Tuning an antibody Fv against a halobacterial output domain protein

The starting design is an antibody Fv that sits along a helix and the following loop of its target, a halobacterial output domain-containing protein from Natrialbaceae. All structures and binding effects here are computed, not measured.

Target sequence: MAHANELPLVIAERIAEREDLTSIDLHPPLYESIDTDALESLLESSDGAVSVSFTYQGYTVHVDGTGSVRLSDPPTGEPQTKAEA

Starting design: VH: DVQLQESGPSLVKPSQTLSLTCSVTGDSDGSARRSWIRKFPGNRLEYMGYVSYKGNTIYNPSLKSRISITRDTSKNQYYLDLNSVTTEDTATYYCANTLDGYWGQGTLVTVSA VL: DIVLTQSPATLSVTPGNSVSLSCRASQSVLILLHWYQQKSHESPRLLIKFASSLQSGIPSRFSGSGSGTDFTLSINSVETEDFGMYFCQQSFGLLLTFGGGTKLEIK

The two are predicted to dock like this:
Amino acid sequence: MAHANELPLVIAERIAEREDLTSIDLHPPLYESIDTDALESLLESSDGAVSVSFTYQGYTVHVDGTGSVRLSDPPTGEPQTKAEA
Amino acid sequence: DVQLQESGPSLVKPSQTLSLTCSVTGDSDGSARRSWIRKFPGNRLEYMGYVSYKGNTIYNPSLKSRISITRDTSKNQYYLDLNSVTTEDTATYYCANTLDGYWGQGTLVTVSA
Amino acid sequence: DIVLTQSPATLSVTPGNSVSLSCRASQSVLILLHWYQQKSHESPRLLIKFASSLQSGIPSRFSGSGSGTDFTLSINSVETEDFGMYFCQQSFGLLLTFGGGTKLEIK
Repeated sequence: MAHANELPLVIAERIAEREDLTSIDLHPPLYESIDTDALESLLESSDGAVSVSFTYQGYTVHVDGTGSVRLSDPPTGEPQTKAEA
Repeated sequence: DVQLQESGPSLVKPSQTLSLTCSVTGDSDGSARRSWIRKFPGNRLEYMGYVSYKGNTIYNPSLKSRISITRDTSKNQYYLDLNSVTTEDTATYYCANTLDGYWGQGTLVTVSA
Repeated sequence: DIVLTQSPATLSVTPGNSVSLSCRASQSVLILLHWYQQKSHESPRLLIKFASSLQSGIPSRFSGSGSGTDFTLSINSVETEDFGMYFCQQSFGLLLTFGGGTKLEIK
């Protein structure tokens, strides 16, 4: 499990792998879509009780109480080609 | 719980094609790049390349056109083909999810006449 | 290609002592530098991600530091189970590369 303050990097790396990019090539960056400090604080304070889901780069991002990150296909049924947010 | 398992021959003759399979279980996300990595005698690791979620490939230039990495999403398997092998290709071959640090157990492939 | 240079190549240590292993990158990789341990006849085990993030199940005697081009893996009070190979790996580029490794052996 990553530290809470590394969570934006974990999310970016996971999306970049799906998009055939490096994590530094993702645009816009995660902090423009969600308050990353608030996300980290929420998960750190939750004692494992909280899961968070949000949309970024056309994916649904799932973060569980242990800090594990998973992605799922976009909820709108976007094609499995070069997807858009 | 994610598991990766290599399978294939342990002995290949020079000039032949080395073909390996990686079987993946427990990966509900499916997003990780499907990587092959090898460890030479002497403990040097070489990243060979990957096939991505979208089906694109990146190969180590040192392998040039000898390498092919492909996948079968219906079987949760991906494959390595390395053409025209020589004794210098003798190594332990791993399939891996380097994002999360999951590696197969490794399979030693010896290239010998 | 991003070259990772690890030093020393071999490090002999008496259990109980502390050690530091160096990894230097040929160009900045920011904090996209990771550390693996590999013991004989085992698969690599991820210890540290993002230069300093200790992975779940890894003893707290392991720590990492650095950014840019210079990185260090530290082991406080080496235990006999810690002997083996240590590799750094970068994920800044699409083509991943590994350092040449440091062998940690009993003195």

The heavy chain covers the target from Glu13 to Leu21, including the acidic Glu17, Glu19 and Asp20 and the basic Arg14 and Arg18. The light chain lies against target Glu6, Leu9, Val10 and Glu13 and reaches Ile24. Numbering runs sequentially along each chain, not by an antibody scheme.

What does heavy-chain Asp100Asn do alongside light-chain Leu54Glu/Gly93Arg? The aspartate forms a salt bridge with target Arg14, the leucine backbone hydrogen-bonds to His3, and the glycine grazes Thr22. Predicted binding is reduced. The bridge and bond disappear, the new arginine adds little contact, and heavy-chain Tyr53 loses target Arg18 and Asp73. Removing the charge opposite Arg14 probably contributes.

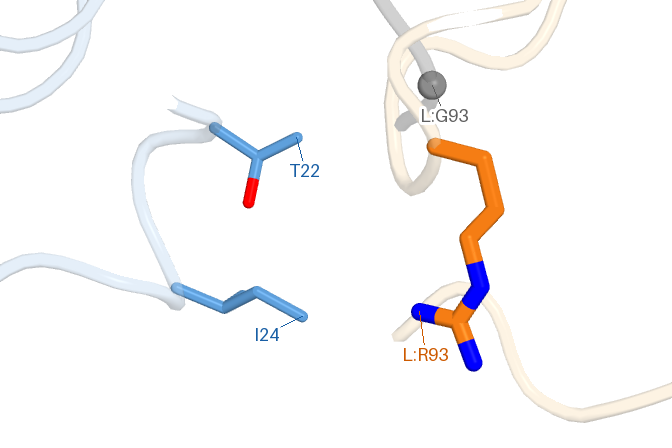
Light-chain Gly93Arg near target Thr22 and Ile24, with the old residue gray, the new one orange and the target's residues blue. Dashes in these pictures mark polar contacts in a single prediction; some don't hold up in repeat predictions, and the text doesn't count them.

How does heavy-chain Asn56Arg fare with light-chain Leu30Asn/Phe92Val? The original asparagine hydrogen-bonds to target Asp20, while the phenylalanine rests on Ile24 and the leucine skims it. This mutant has reduced predicted binding. Arginine bonds to the Asp20 backbone, but Ile24 is left largely uncovered, a plausible cost of the smaller valine.

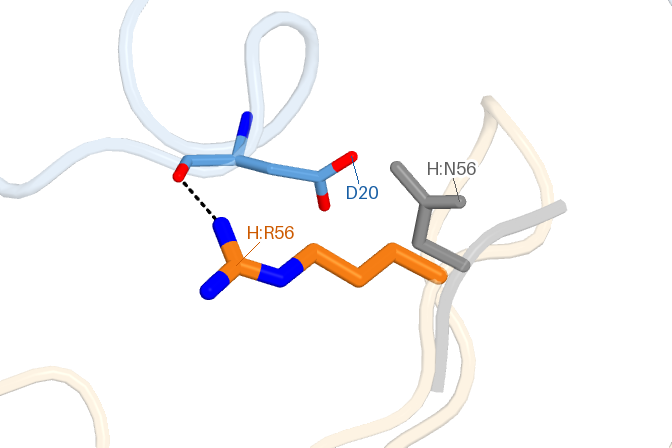
Heavy-chain Asn56Arg beside target Asp20.

What about heavy-chain Gly30Asp/Ser31Gly, where the glycine has no stable contact and the serine leans on target Arg18? Predicted binding is improved, and this becomes the parent sequence, the base for further mutations. Both new residues only brush Arg18, so contacts alone do not explain the gain. Nearby negative charge or a more flexible loop may help.

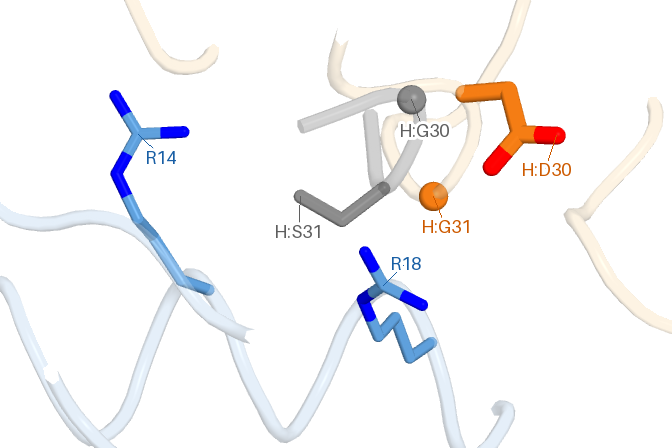
Heavy-chain Gly30Asp/Ser31Gly with target Arg14 and Arg18.

What follows from heavy-chain Leu99Phe with light-chain Phe92Tyr? The leucine nestles against target Glu13, Arg14 and Glu17, and the phenylalanine against Ile24. Predicted binding is reduced. Both replacements keep those contacts, and the heavy-chain ring reaches Val10, but light-chain Lys49 and Ser91 lose their bonds to target Glu13. The extra bulk may displace its neighbours.

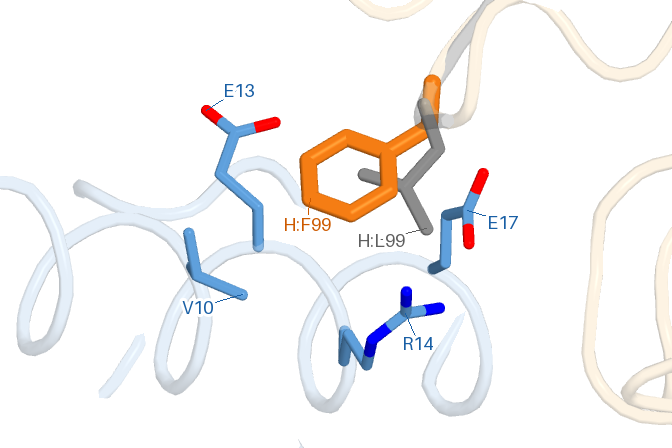
Heavy-chain Leu99Phe among target Val10, Glu13, Arg14 and Glu17.

How do heavy-chain Ala32Val/Ile58Leu and light-chain Leu94Lys affect things? The alanine grazes target Glu17, the isoleucine has no lasting contact, and the light-chain leucine lies on Leu21 and Thr22. With predicted binding improved, all three join the parent sequence. Lysine bonds to both the carboxylate and backbone of target Asp20. Heavy-chain Arg33 gains salt bridges to target Glu17 and Asp20, and heavy-chain Gly31 a backbone bond to Arg18, though some other hydrogen bonds go. Better charge pairing is a likely reason, but no mutation is isolated.

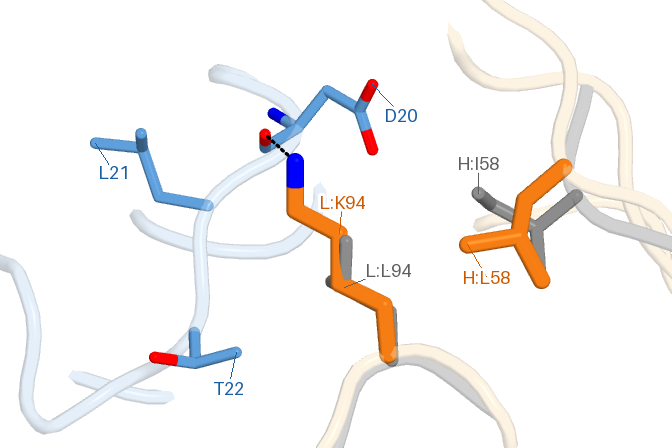
Light-chain Leu94Lys and heavy-chain Ile58Leu with target Asp20, Leu21 and Thr22.

What happens with heavy-chain Tyr53Phe and light-chain Phe50Tyr? The first ring contacts target Arg18, the second Glu6, Leu9 and Glu13. Predicted binding is essentially unchanged, so the parent sequence stays. Both rings keep their partners, and the new tyrosine adds Val10 and a hydrogen bond to Glu13. Ring packing may matter more than either hydroxyl.

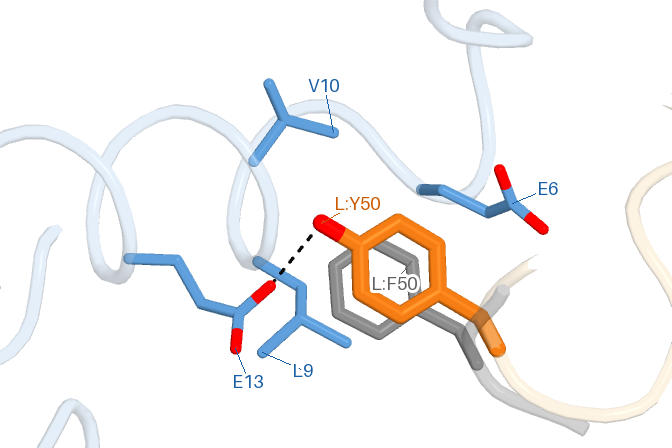
Light-chain Phe50Tyr against target Glu6, Leu9, Val10 and Glu13.

And heavy-chain Leu99Val with light-chain Leu30Trp? The former leucine touches target Glu13, Arg14 and Glu17, while the latter just reaches Ile24. Predicted binding stays about level, and neither is kept. Valine gives up Arg14 while tryptophan picks up target Leu9, so a loss and a gain may cancel.

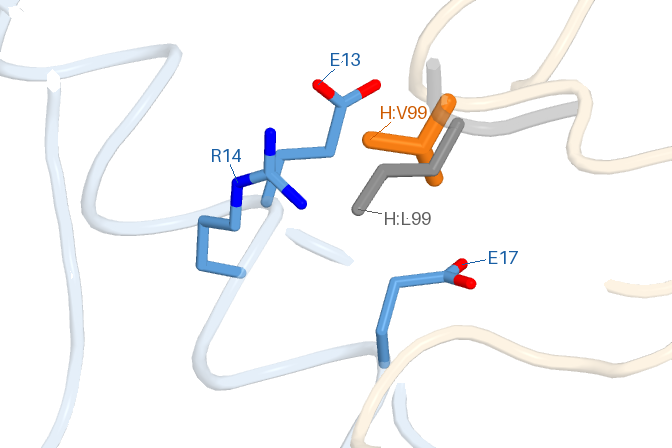
Heavy-chain Leu99Val beside target Glu13, Arg14 and Glu17.

What comes of heavy-chain Asn56Asp with light-chain Phe50Val? The asparagine hydrogen-bonds to target Asp20, and the phenylalanine spans Glu6, Leu9 and Glu13. The pair reduces predicted binding. Aspartate puts a negative charge beside Asp20, and valine hardly reaches the helix. Repulsion and lost packing could both contribute.

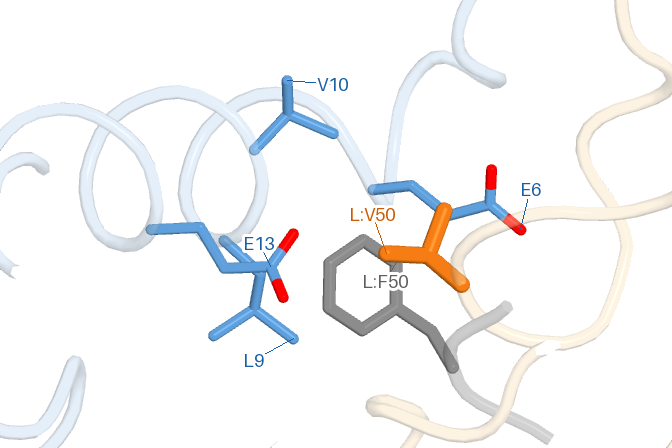
Light-chain Phe50Val with target Glu6, Leu9, Val10 and Glu13.

How does heavy-chain Arg33Trp/Leu99Asn turn out? The arginine bonds to target Glu17, Asp20 and the Leu21 backbone, and the leucine sits against the helix. Predicted binding is greatly reduced, and no reliable pose emerges. New contacts cannot be read, though removing a central charge and a hydrophobic contact together is a plausible cause.

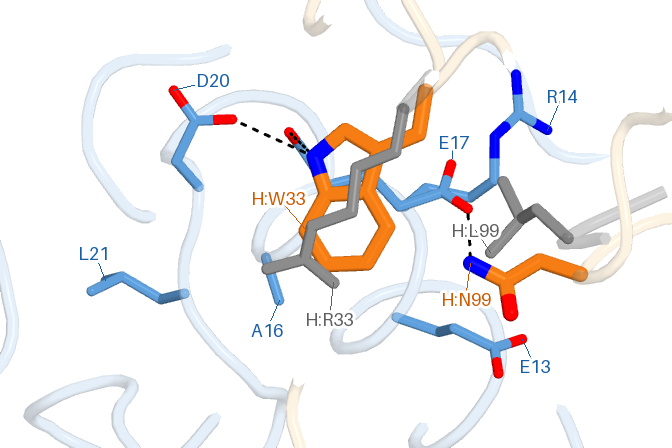
Heavy-chain Arg33Trp/Leu99Asn with target Glu13, Arg14, Glu17, Asp20 and Leu21.

What of heavy-chain Asp30Tyr/Leu99Tyr? The aspartate by now forms a salt bridge with target Arg18, and the leucine meets Glu13, Arg14 and Glu17. Predicted binding is sharply reduced, leaving the antibody's placement uncertain. A lost charge pair and crowding at the helix are possible explanations.

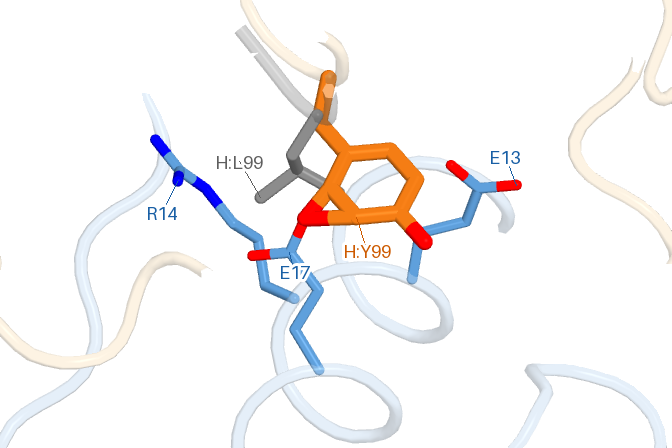
Heavy-chain Leu99Tyr near target Glu13, Arg14 and Glu17.

What is the effect of heavy-chain Tyr53Phe/Leu99Phe, at residues resting on target Arg18 and on Glu13, Arg14 and Glu17, respectively? Predicted binding is reduced. Those contacts persist, but light-chain Lys49 loses target Glu13 and light-chain Phe92 loses Ile24. Since heavy-chain Tyr53Phe appeared in a neutral mutant, suspicion falls on the leucine's bulkier replacement.

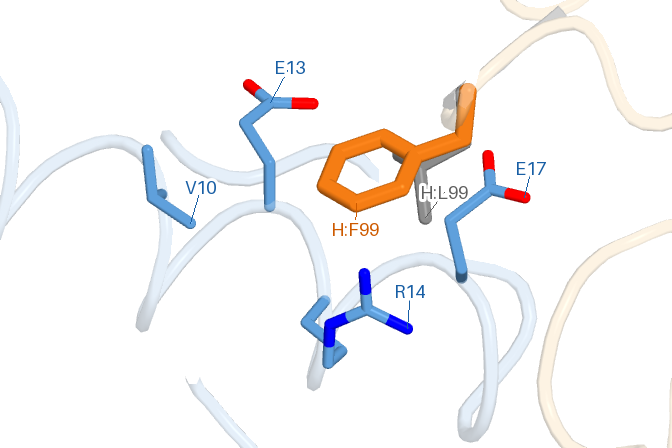
Heavy-chain Leu99Phe against target Val10, Glu13, Arg14 and Glu17.

Where does heavy-chain Asp29Glu/Tyr50Asn with light-chain Phe50Gln lead? The aspartate bridges target Arg14 and Arg18, the tyrosine hydrogen-bonds to Asp20, and the phenylalanine covers Glu6, Leu9 and Glu13. The result is much reduced predicted binding, without a trustworthy structure. Trading two rings for smaller amides may remove important packing, and the longer acid may fit less well.

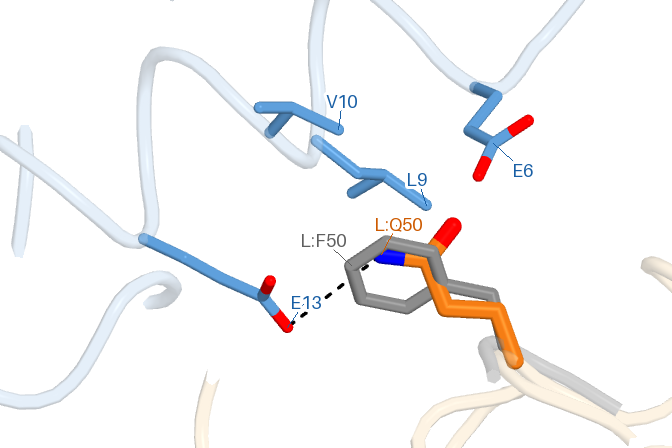
Light-chain Phe50Gln with target Glu6, Leu9, Val10 and Glu13.

How about heavy-chain Tyr53Ala/Leu99Ile? The tyrosine lies against target Arg18, the leucine against Glu13, Arg14 and Glu17. Predicted binding is reduced. Isoleucine keeps the same partners while alanine loses contact, which points to the missing ring, although isoleucine's branching could also matter.

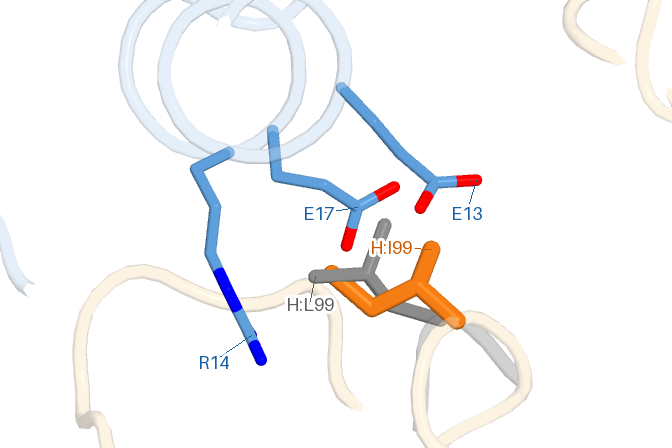
Heavy-chain Leu99Ile beside target Glu13, Arg14 and Glu17.

What do heavy-chain Ser28Phe and light-chain Phe92Tyr bring? The serine has no regular partner, and the phenylalanine touches target Ile24. Predicted binding is about the same, and the parent sequence stands. The new heavy-chain ring finds no partner either, and tyrosine covers Ile24 as phenylalanine does.

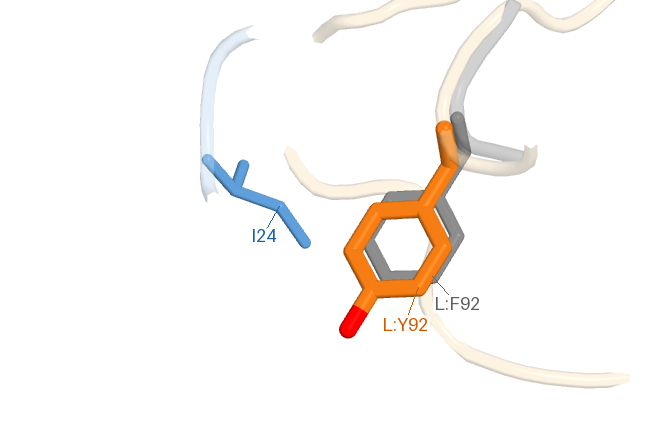
Light-chain Phe92Tyr next to target Ile24.

How does the interface respond to heavy-chain Gly31Ala/Arg33Lys? The glycine bonds backbone to backbone with target Arg18, and the arginine engages Glu17, Asp20 and Leu21. Predicted binding is strongly reduced. Alanine touches Arg18 without that bond, and lysine keeps the Asp20 salt bridge but loses the Glu17 bridge and Leu21 bond. Glycine's backbone freedom and arginine's branched hydrogen-bonding group may both be hard to replace.

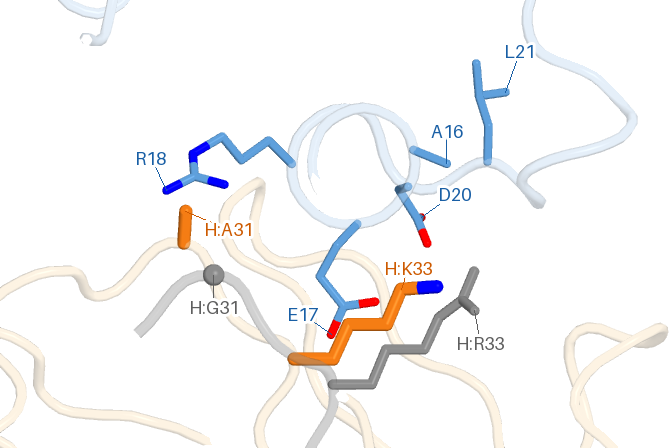
Heavy-chain Gly31Ala/Arg33Lys with target Ala16, Glu17, Arg18, Asp20 and Leu21.

What happens with light-chain Ile31Val/Lys49Arg? The isoleucine contacts target Leu9, and the lysine, a framework residue, pairs with Glu13. Predicted binding is improved, and both enter the parent sequence. Arginine forms its salt bridge with target Glu6 instead, valine only skims Leu9, and heavy-chain Arg33 loses its bridge to Glu17. The new pairing may outweigh these losses.

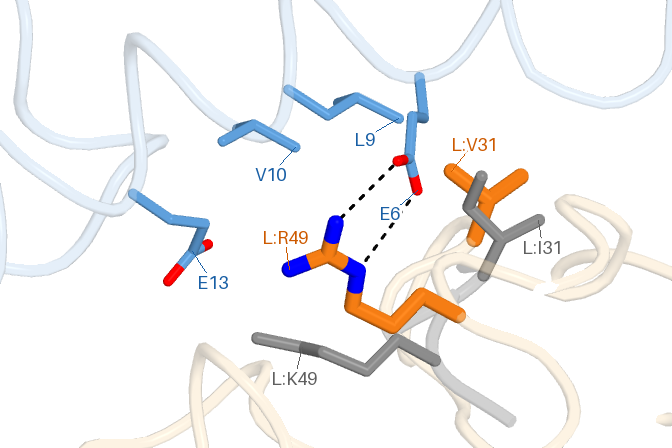
Light-chain Ile31Val/Lys49Arg near target Glu6, Leu9, Val10 and Glu13.

What if heavy-chain Leu99Phe accompanies light-chain Arg49Lys? The leucine rests on target Glu13, Arg14 and Glu17, and the arginine pairs with Glu6. This combination reduces predicted binding. Phenylalanine keeps the helix contacts and heavy-chain Arg33 regains its Glu17 bridge, but lysine finds no stable partner. Either the lost Glu6 bridge or the ring's bulk could be responsible.

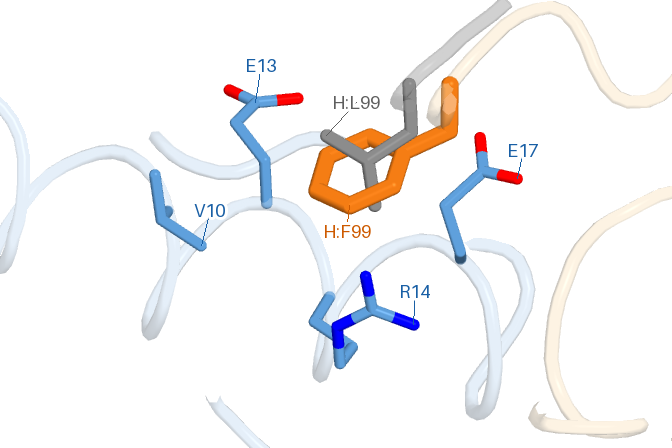
Heavy-chain Leu99Phe with target Val10, Glu13, Arg14 and Glu17.

How does heavy-chain Gly31Gln fare with light-chain Ser53Arg/Ser91Arg? The glycine bonds to the backbone of target Arg18, the first serine hydrogen-bonds to Glu6, and the second grazes Glu13. Predicted binding is reduced, even though light-chain Arg91 forms salt bridges with target Glu13 and Glu17. Glutamine bonds to Arg18, but the backbone pairing goes, as do the Glu6 hydrogen bond and the bridge from heavy-chain Asp30. These losses apparently outweigh the added charge pairs.

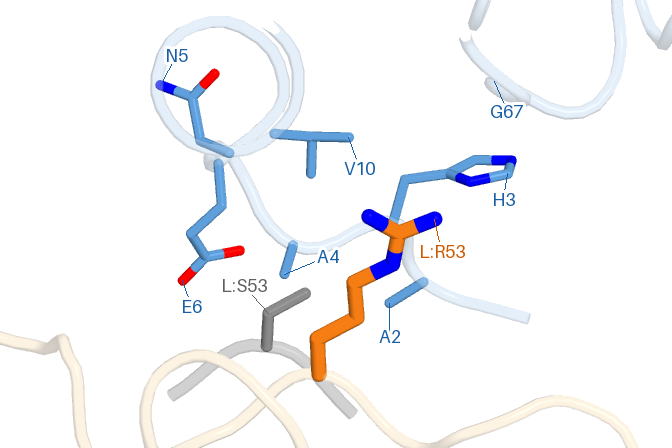
Light-chain Ser53Arg near target His3, Glu6 and Val10.

The best design overall carries heavy-chain Gly30Asp/Ser31Gly/Ala32Val/Ile58Leu and light-chain Ile31Val/Lys49Arg/Leu94Lys. Its predicted binding is greatly improved over the start, and its interface is modelled with confidence.

Final design: VH: DVQLQESGPSLVKPSQTLSLTCSVTGDSDDGVRRSWIRKFPGNRLEYMGYVSYKGNTLYNPSLKSRISITRDTSKNQYYLDLNSVTTEDTATYYCANTLDGYWGQGTLVTVSA VL: DIVLTQSPATLSVTPGNSVSLSCRASQSVLVLLHWYQQKSHESPRLLIRFASSLQSGIPSRFSGSGSGTDFTLSINSVETEDFGMYFCQQSFGKLLTFGGGTKLEIK

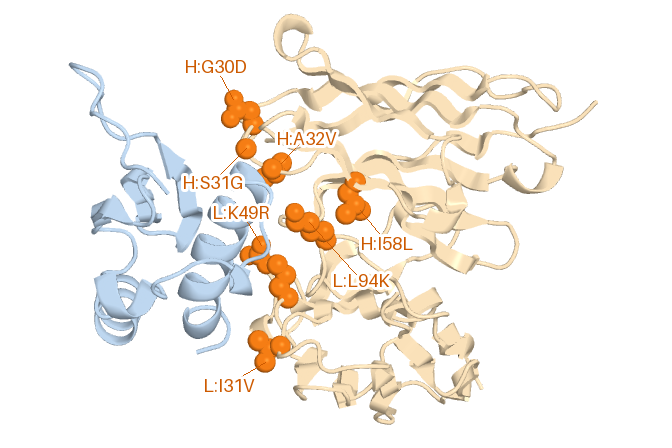
The final complex, with the target pale blue, the binder pale orange and side chains that differ from the start as orange spheres.

What does this target want from a binder? Mutations come in groups here, so individual roles are inferred, but the predictions favor charges matched patch by patch. Heavy-chain Asp29, Asp30 and Asp100 face the target's Arg14 and Arg18, with heavy-chain Gly31 pairing backbones alongside. Target Asp20 is held by heavy-chain Arg33, Tyr50 and Asn56 and light-chain Lys94. Heavy-chain Lys54 meets target Glu19, and light-chain Arg49 and Ser53 meet target Glu6.

For packing, the predictions favor a medium aliphatic side chain such as leucine at heavy-chain 99, and aromatic rings at heavy-chain 53 and light-chain 50 and 92. They disfavor mutants that remove those rings, put a ring at heavy-chain 99, place an acid beside target Asp20, or replace heavy-chain Gly31 or Arg33.